# Single-residue mutants of a nanobody against an Oscillospiraceae nitroreductase

The target is a nitroreductase from Oscillospiraceae.

Target sequence: MDVIGAMKARRSVRSYLPRKVEQEKLNAVLEAVRLTPSRHNDQNIRVIVVRDSALKQQIRQQAETQPMVEEADVLLVFCATDRTDFVMPCGQYGYVVDMSLATGFALLEAAEQGLDTCIICAFREDAVKDLLHVPASARVVSMVALGYGADNSPRKKKRIWKKSSAMTGFKGGNKNGSFR

Starting nanobody, numbered sequentially along the chain: EVQLVESGGGVVQPGGSLRLSCAASGFDVGLYSMYWYRQAAGIERELIASILIDGEISYVDSVKGRFTISRDNSENTMYLQMNSLRAEDTGLYYCAKALFEYIGDPNFGGRGLLVWGQGTLVTVSS

A model of the two together, with the target as the first chain:
């Protein structure tokens, strides 16, 4: 599968089969995270891998987050371990950029492996840190549910780029080709 | 219900051998990092051998070349072959399973994130 093929295949899957993820596939996803570019090669990216059903249930409940956290075979928890106070000249926290790239690489490699994912950004960070013994100085930036999906819901239609006069097909030629 | 049951401990003379077993239930030993710890009287538990989810095996220096960790996924069992035993190897031996896997820095996070067996006693005495 080429890179654009993986991007097209990837969708947010919110319902999962109890099927276990093969270790070789998980290793491929973790390798993609390791290969993620980081600013200043800081190597501040850490991933916690959770398969334990009782622990995933506790995370769902105490971090007040979504059901796929416990339904998927694997939960990936993306942590930044240092320089979490570094603000780039553009005014953004550097670790957020680094961790977002790492999360994105994981999503694409999972698609290449025939796995399904959902990124999770809405959670109580303090609860996740307590349950996973994450140091106070570290941050939990995102989580990813990883597994085999049970859900065949259609992929959400992507917004297309607006163009100058070349976009005439969206005004006159496409019955329902407008943005969602 | 995750369970780890150690067996194979006993009394052995210096230079002798023992094979410890860690029978697992409620999970597949091949999907988790697994560990052997030992505890001498009055001392904190010491990590002595590990087999990680990617198959990487490590030993503490004091047991390298004498101890061998292995697993048999069909029996859902991990083993510790202990050769050339010494008096200082005397202690309670525990197997442990990672509750979750920490990737990127093995020292990141808390050390109390293991599931433990009950232990099996090894006594090395003349």
């Amino acid at each position: 599968m080429d890179v654009i093929g993986a991007m097209k295949a990837r969708r947010s899957v919110r319902s999962y089969l109890p099927r276990k993820v093969e270790q070789e596939k998980l290793n491929a996803v973790l390798e993609a995270v390791r290969l993620t570019p980081s600013r200043h090669n800081d190597q501040n990216i850490r991933v916690i891998v959770v398969r334990d059903s009782a622990l995933k249930q506790q995370i769902r409940q105490q971090a007040e987050t979504q059901p796929m956290v416990e339904e998927a075979d694997v939960l990936l928890v993306f942590c930044a371990t240092d320089r979490t106070d570094f603000v780039m000249p553009c005014g953004q926290y550097g670790y957020v950029v680094d961790m977002s790239l790492a999360t994105g690489f994981a999503l694409l490699e999972a698609a290449e492996q025939g796995l399904d994912t959902c990124i999770i950004c809405a959670f109580r960070e303090d609860a996740v840190k307590d349950l996973l013994h994450v140091p106070a100085s570290a941050r939990v930036v995102s989580m990813v549910a990883l597994g085999y999906g049970a859900d065949n819901s259609p992929r959400k239609k992507k917004r297309i780029w607006k163009k100058s006069s070349a976009m005439t097909g969206f005004k006159g030629g496409n019955k329902n080709g407008s943005f969602r | 219900e995750v369970q780890l049951v150690e067996s194979g401990g006993g009394v052995v003379q210096p230079g002798g051998s023992l094979r410890l077993s860690c029978a697992a239930s409620g999970f597949d030993v091949g999907l988790y990092s697994m560990y052997w710890y030992r505890q001498a009287a009055g001392i904190e538990r010491e990590l002595i051998a590990s087999i990680l989810i990617d198959g990487e095996i490590s030993y503490v220096d004091s047991v390298k070349g004498r101890f061998t960790i292995s697993r048999d996924n069909s029996e859902n069992t991990m083993y510790l072959q202990m050769n050339s035993l010494r008096a200082e190897d005397t202690g309670l031996y525990y197997c442990a399973k990672a509750l979750f896997e920490y990737i990127g820095d093995p020292n990141f996070g808390g050390r109390g994130l293991l599931v433990w067996g009950q232990g099996t006693l090894v006594t090395v005495s003349s």

All structures and binding effects here are computed rather than measured, and may be mistaken.

## Y32F

In the starting design, which is the initial reference, CDR1 residue Y32 rests against target R51. Under Y32F, the predicted affinity hardly moves. F32 contacts target R51 and D52, and binder K97 gains a salt bridge to D52. The hydroxyl appears dispensable, but the added contacts bring no clear advantage, and the change is not kept.

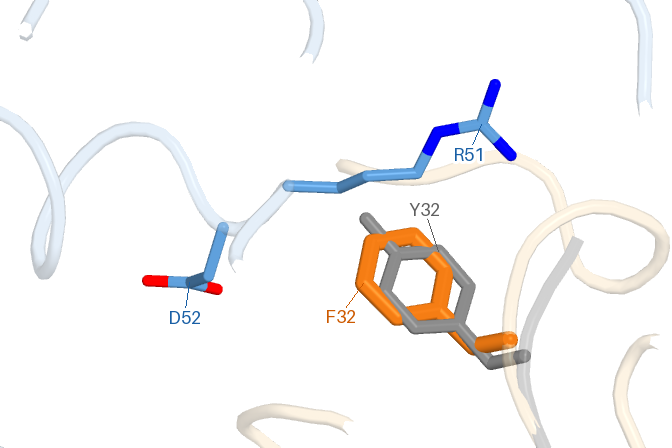
Y32F beside target R51 and D52, with the old side chain gray, the new one orange and target residues blue. Each close-up shows one of several predicted models, with close polar atoms joined by dashes; the text counts only contacts that most of the models share.

## Y102D

Y102D puts a short acidic side chain in place of a CDR3 ring that lies on target I48. This mutant's predicted engagement with the target fades sharply, and it cannot be placed reliably in the complex. Aspartate probably covers the nonpolar isoleucine poorly and is costly to bury. Y102 stays.

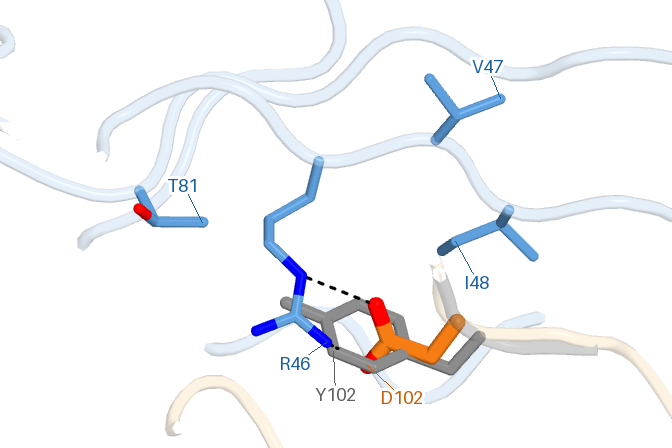
Y102D with target R46, V47, I48 and T81.

## I103L

CDR3 residue I103 touches target L30 and V47 and shares a backbone hydrogen bond with V47. For binding to the target, I103L is predicted to be strongly detrimental. No dependable bound arrangement emerges. Because the two residues match in size and hydrophobicity, side-chain shape is the likely issue, and isoleucine is retained.

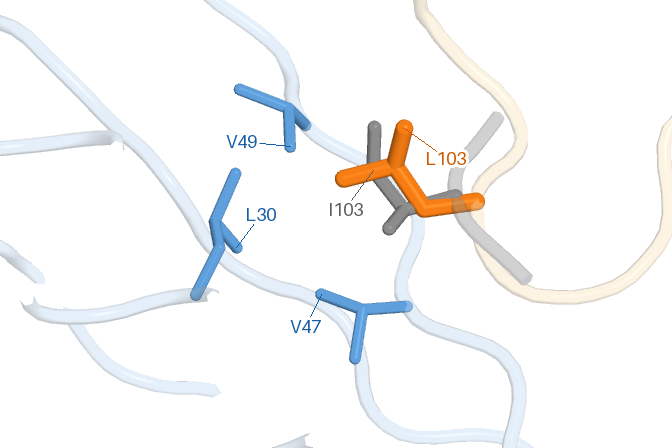
I103L with target L30, V47 and V49.

## F100Y

F100Y adds a hydroxyl to a CDR3 ring that sits against target I48, V50, L55 and L132. Relative to the reference, the change is predicted to disfavor complex formation. The mutant's contacts are uncertain, but a longer, more polar side chain plausibly fits this hydrophobic patch less well. The reference stands.

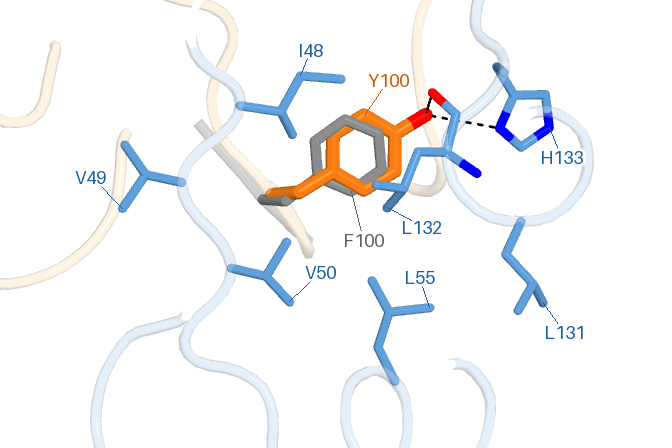
F100Y among target residues including I48, V50, L55 and L132.

## F100A

F100A reduces the same ring, in contact with target I48, V50, L55 and L132, to a methyl group. With alanine in the binder, predicted affinity rises, and this mutant becomes the reference.

A100 only grazes those residues and target V49. Elsewhere, binder K97 gains a salt bridge to target D52 and binder L113 reaches target L132, while binder L99 loses contact with target L55. The ring may have been too bulky to let the surrounding loop settle.

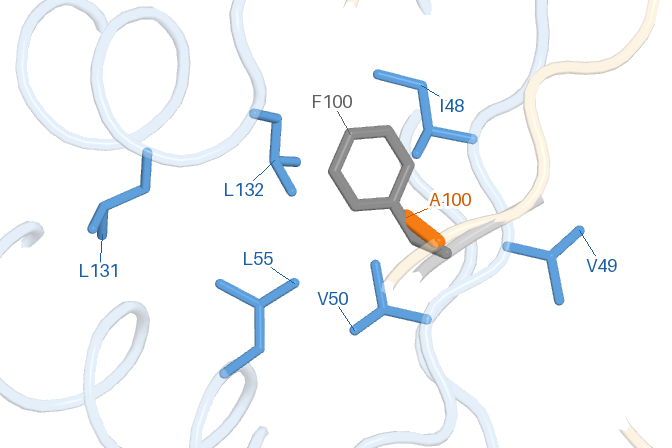
F100A with target I48, V49, V50, L55, L131 and L132.

## E101R

CDR3 residue E101 lies against V49 in a target strand, and their backbones are hydrogen-bonded. Under the charge reversal E101R, computed affinity moves steeply downward. The complex is too uncertain to assign contacts. Arginine's length or charge may disturb the backbone pairing, and the change is dropped.

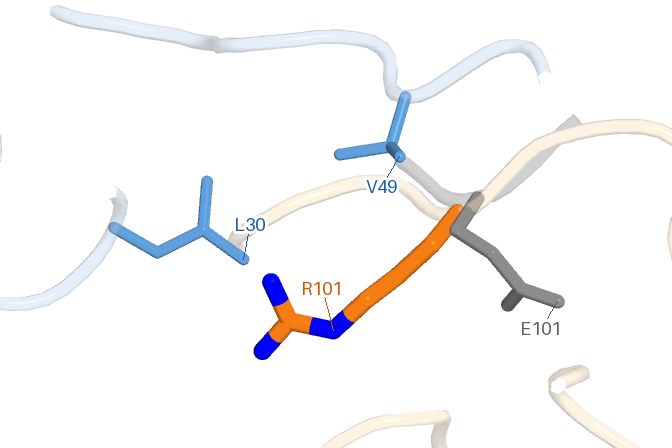
E101R with target L30 and V49.

## E101Y

E101Y replaces the same glutamate, paired with target V49, with an uncharged aromatic residue. Modelled engagement with the target weakens greatly, again without a well-defined complex. Positive charge therefore cannot explain both results at this position, and limited room for large side chains is a plausible common cause. E101 remains.

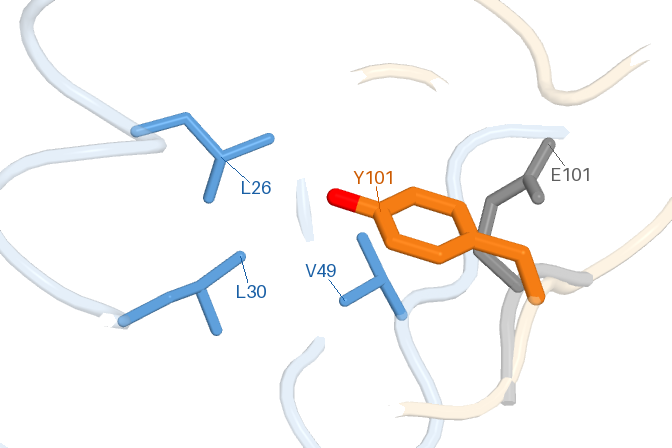
E101Y with target L26, L30 and V49.

## K97S

In the reference, K97 at the base of CDR3 forms a salt bridge with D52 in a target loop. For predicted binding, K97S is detrimental. S97 makes no persistent contact with the target, probably because it has neither the reach nor the charge to engage the aspartate. Lysine is kept.

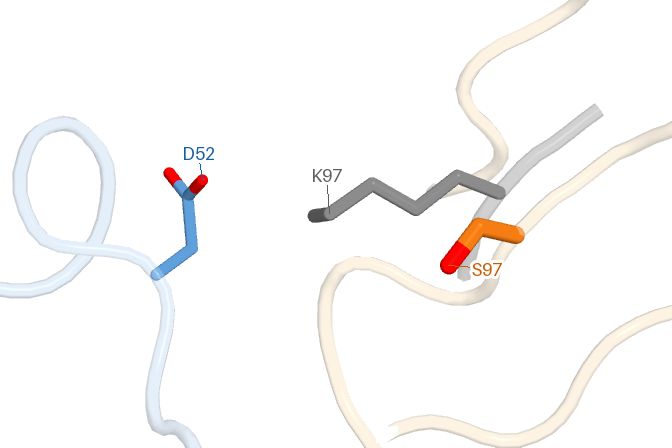
K97S with target D52.

## Y32F on the F100A background

Y32F again removes the hydroxyl from the CDR1 ring on target R51, now with A100 present. Relative to the reference, the change is predicted to favor complex formation, making Y32F+F100A the new reference.

F32 touches target R51 and D52, and a less polar ring may sit more easily beside the salt bridge from binder K97. The same contacts gave no clear gain with F100 present, however, so they do not explain why the background matters.

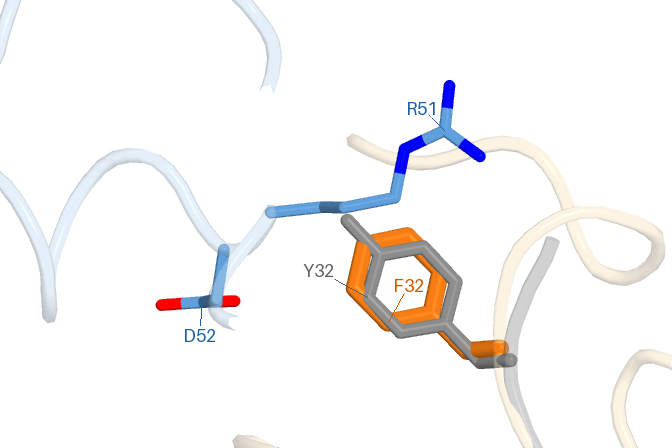
Y32F on the F100A background, with target R51 and D52.

## K97Y

K97Y exchanges the lysine that bridges to target D52 for a neutral hydrogen-bond donor. With tyrosine in the binder, expected affinity falls. Y97 hydrogen-bonds to D52, and binder F108 loses contact with target A138. Together with K97S, this suggests that the charge pair matters more than simply reaching the aspartate. The reference is unchanged.

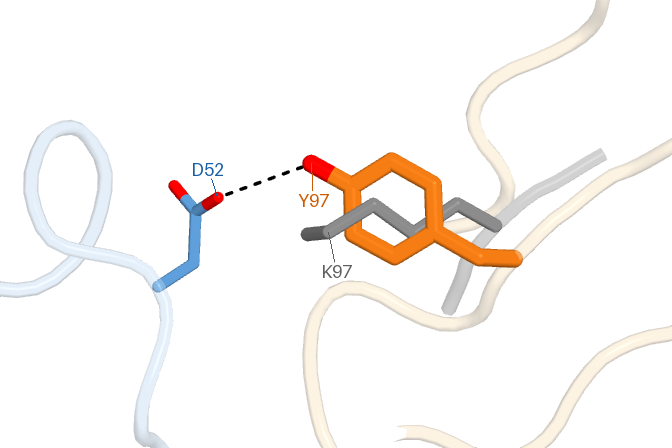
K97Y with target D52.

## L99W

CDR3 residue L99 leans on target D52 in the reference. Under L99W, predicted affinity drops substantially. W99 contacts L55 in a target helix instead of D52. Although that pairing is hydrophobic, the large indole may crowd the loop near the salt bridge. Leucine stays.

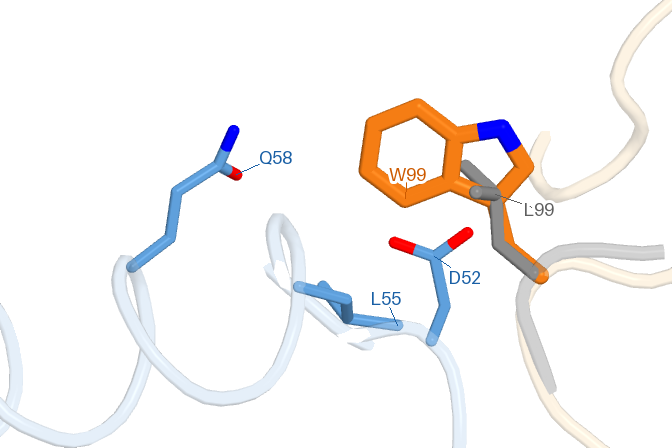
L99W with target D52, L55 and Q58.

## Y102V

In the current reference, binder Y102 covers target I48 and hydrogen-bonds to the backbone of target L132. The Y102V mutant's computed engagement fades markedly. V102 merely brushes target V47 and I48, and the hydrogen bond is gone. As with aspartate, the side chain seems too short, so hydrophobicity alone does not replace tyrosine, which is retained.

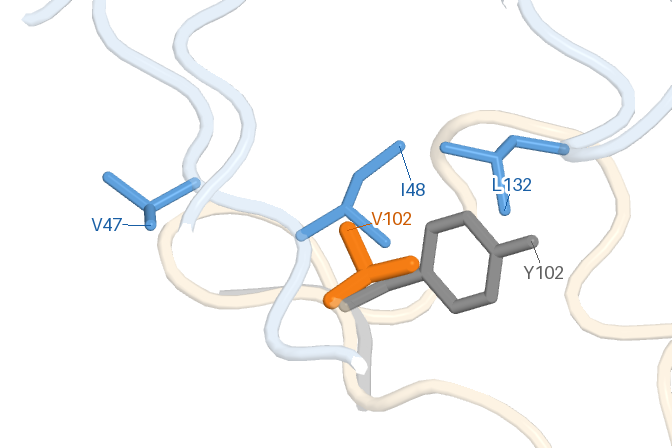
Y102V with target V47, I48 and L132.

## A100I

A100I enlarges the alanine that lightly contacts target I48, V49, V50, L55 and L132. For modelled binding, the change is highly detrimental. I100 presses against target I48 and V50, while binder L31 loses contact with target R51. In line with phenylalanine and tyrosine here, bulk appears to cost interactions elsewhere. A100 is kept.

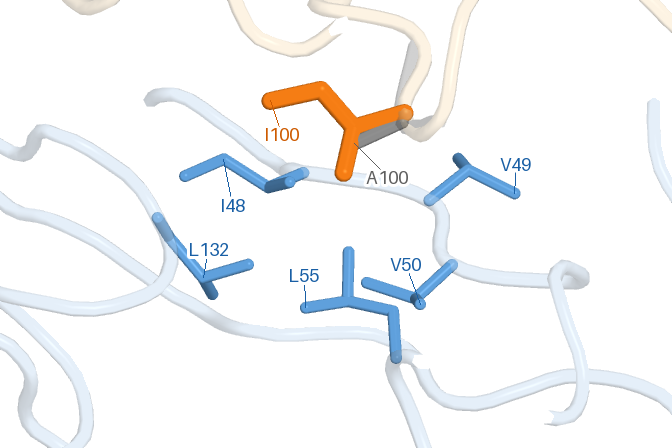
A100I with target I48, V49, V50, L55 and L132.

## I103L on the Y32F+F100A background

Binder I103 now contacts target V49 as well as L30 and V47, and keeps its backbone hydrogen bond to V47. Relative to the reference, I103L is predicted to disfavor complex formation, though less severely than in the starting design.

L103 preserves the hydrogen bond and the L30 contact but no longer nestles against V47 or V49, and binder F108 loses target A138. Leucine's branching probably fits the strand surface less well. The change is not adopted.

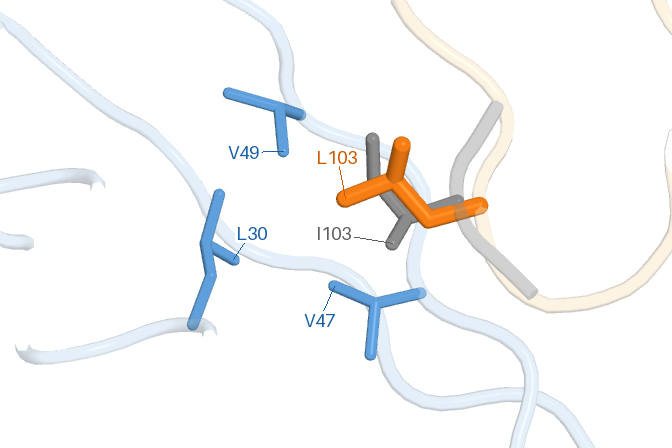
I103L on the Y32F+F100A background, with target L30, V47 and V49.

## G112A

G112A adds a methyl group to a CDR3 glycine that only skims target H133. With this change in the binder, predicted affinity roughly holds. A112 has no lasting target contact, suggesting a peripheral position that tolerates the methyl without benefiting from it. The reference keeps glycine.

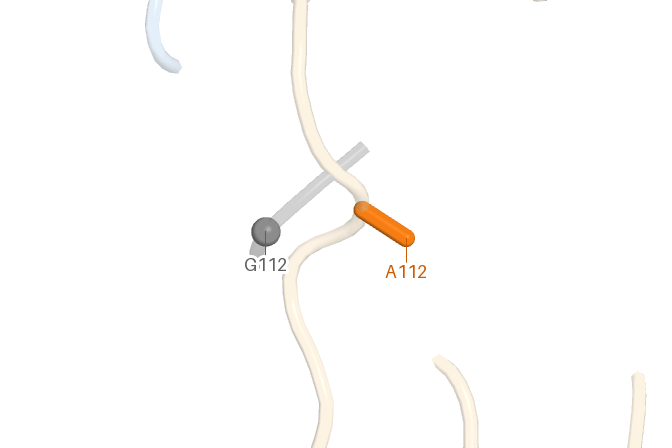
G112A, with no target residue near enough to be drawn.

## I103P

I103P substitutes proline for the isoleucine that contacts target L30, V47 and V49 and pairs with the V47 backbone. Under this change, computed affinity stays about level, and the reference is not replaced.

Proline has no backbone NH, and the interactions with V47 disappear, yet P103 still touches L30 and V49. Since leucine keeps the hydrogen bond but loses V49 and fares worse, nonpolar fit may matter more here than the bond.

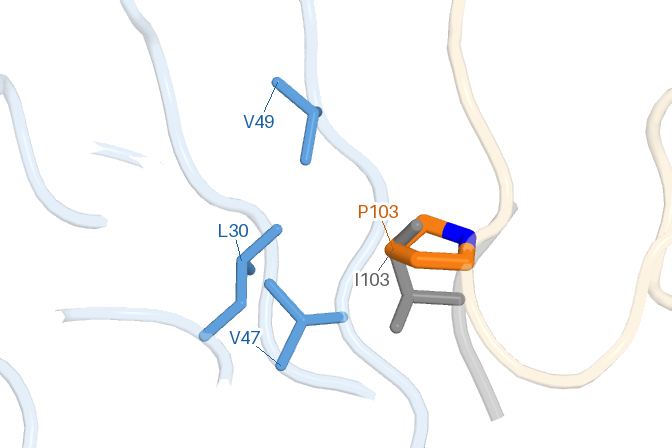
I103P with target L30, V47 and V49.

## Final design and target preferences

The best design in the series is Y32F+F100A. Its predicted binding is far better than that of the start, and its interface is modelled with moderate confidence.

Final sequence: EVQLVESGGGVVQPGGSLRLSCAASGFDVGLFSMYWYRQAAGIERELIASILIDGEISYVDSVKGRFTISRDNSENTMYLQMNSLRAEDTGLYYCAKALAEYIGDPNFGGRGLLVWGQGTLVTVSS

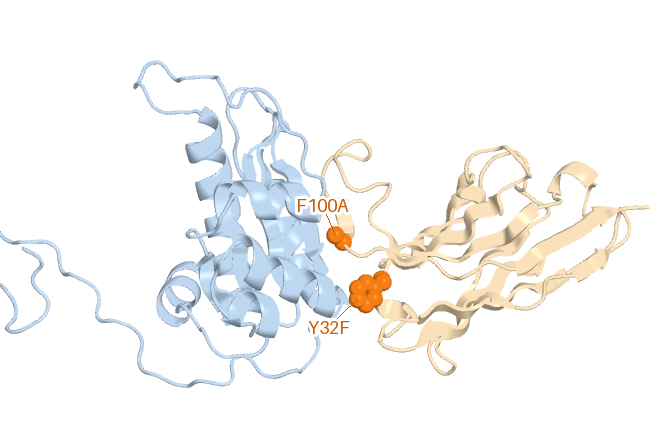
The final complex, with the target pale blue, the binder pale orange and the changed side chains F32 and A100 as orange spheres.

The predictions favor a CDR3 that runs along the target strand from R46 to V50. Binder E101 pairs with the target V49 backbone, and binder Y102 spans target I48 and the L132 backbone. Position 103 suits a nonpolar residue that meets both target L30 and V49, as isoleucine and proline do. Position 100 does best with a small side chain, despite the hydrophobic patch facing it.

At the target loop containing R51 and D52, the favored binder residues are lysine at 97 for the salt bridge, leucine at 99 and, alongside A100, phenylalanine at 32. The modelled interface also includes a salt bridge from binder D105 to target R46, and binder F108 lodged among target residues including I48, C79, V134 and P135, although neither position is varied here.

The predictions argue against larger side chains at binder positions 99 to 101, short ones at 102, leucine at 103 and loss of the positive charge at 97.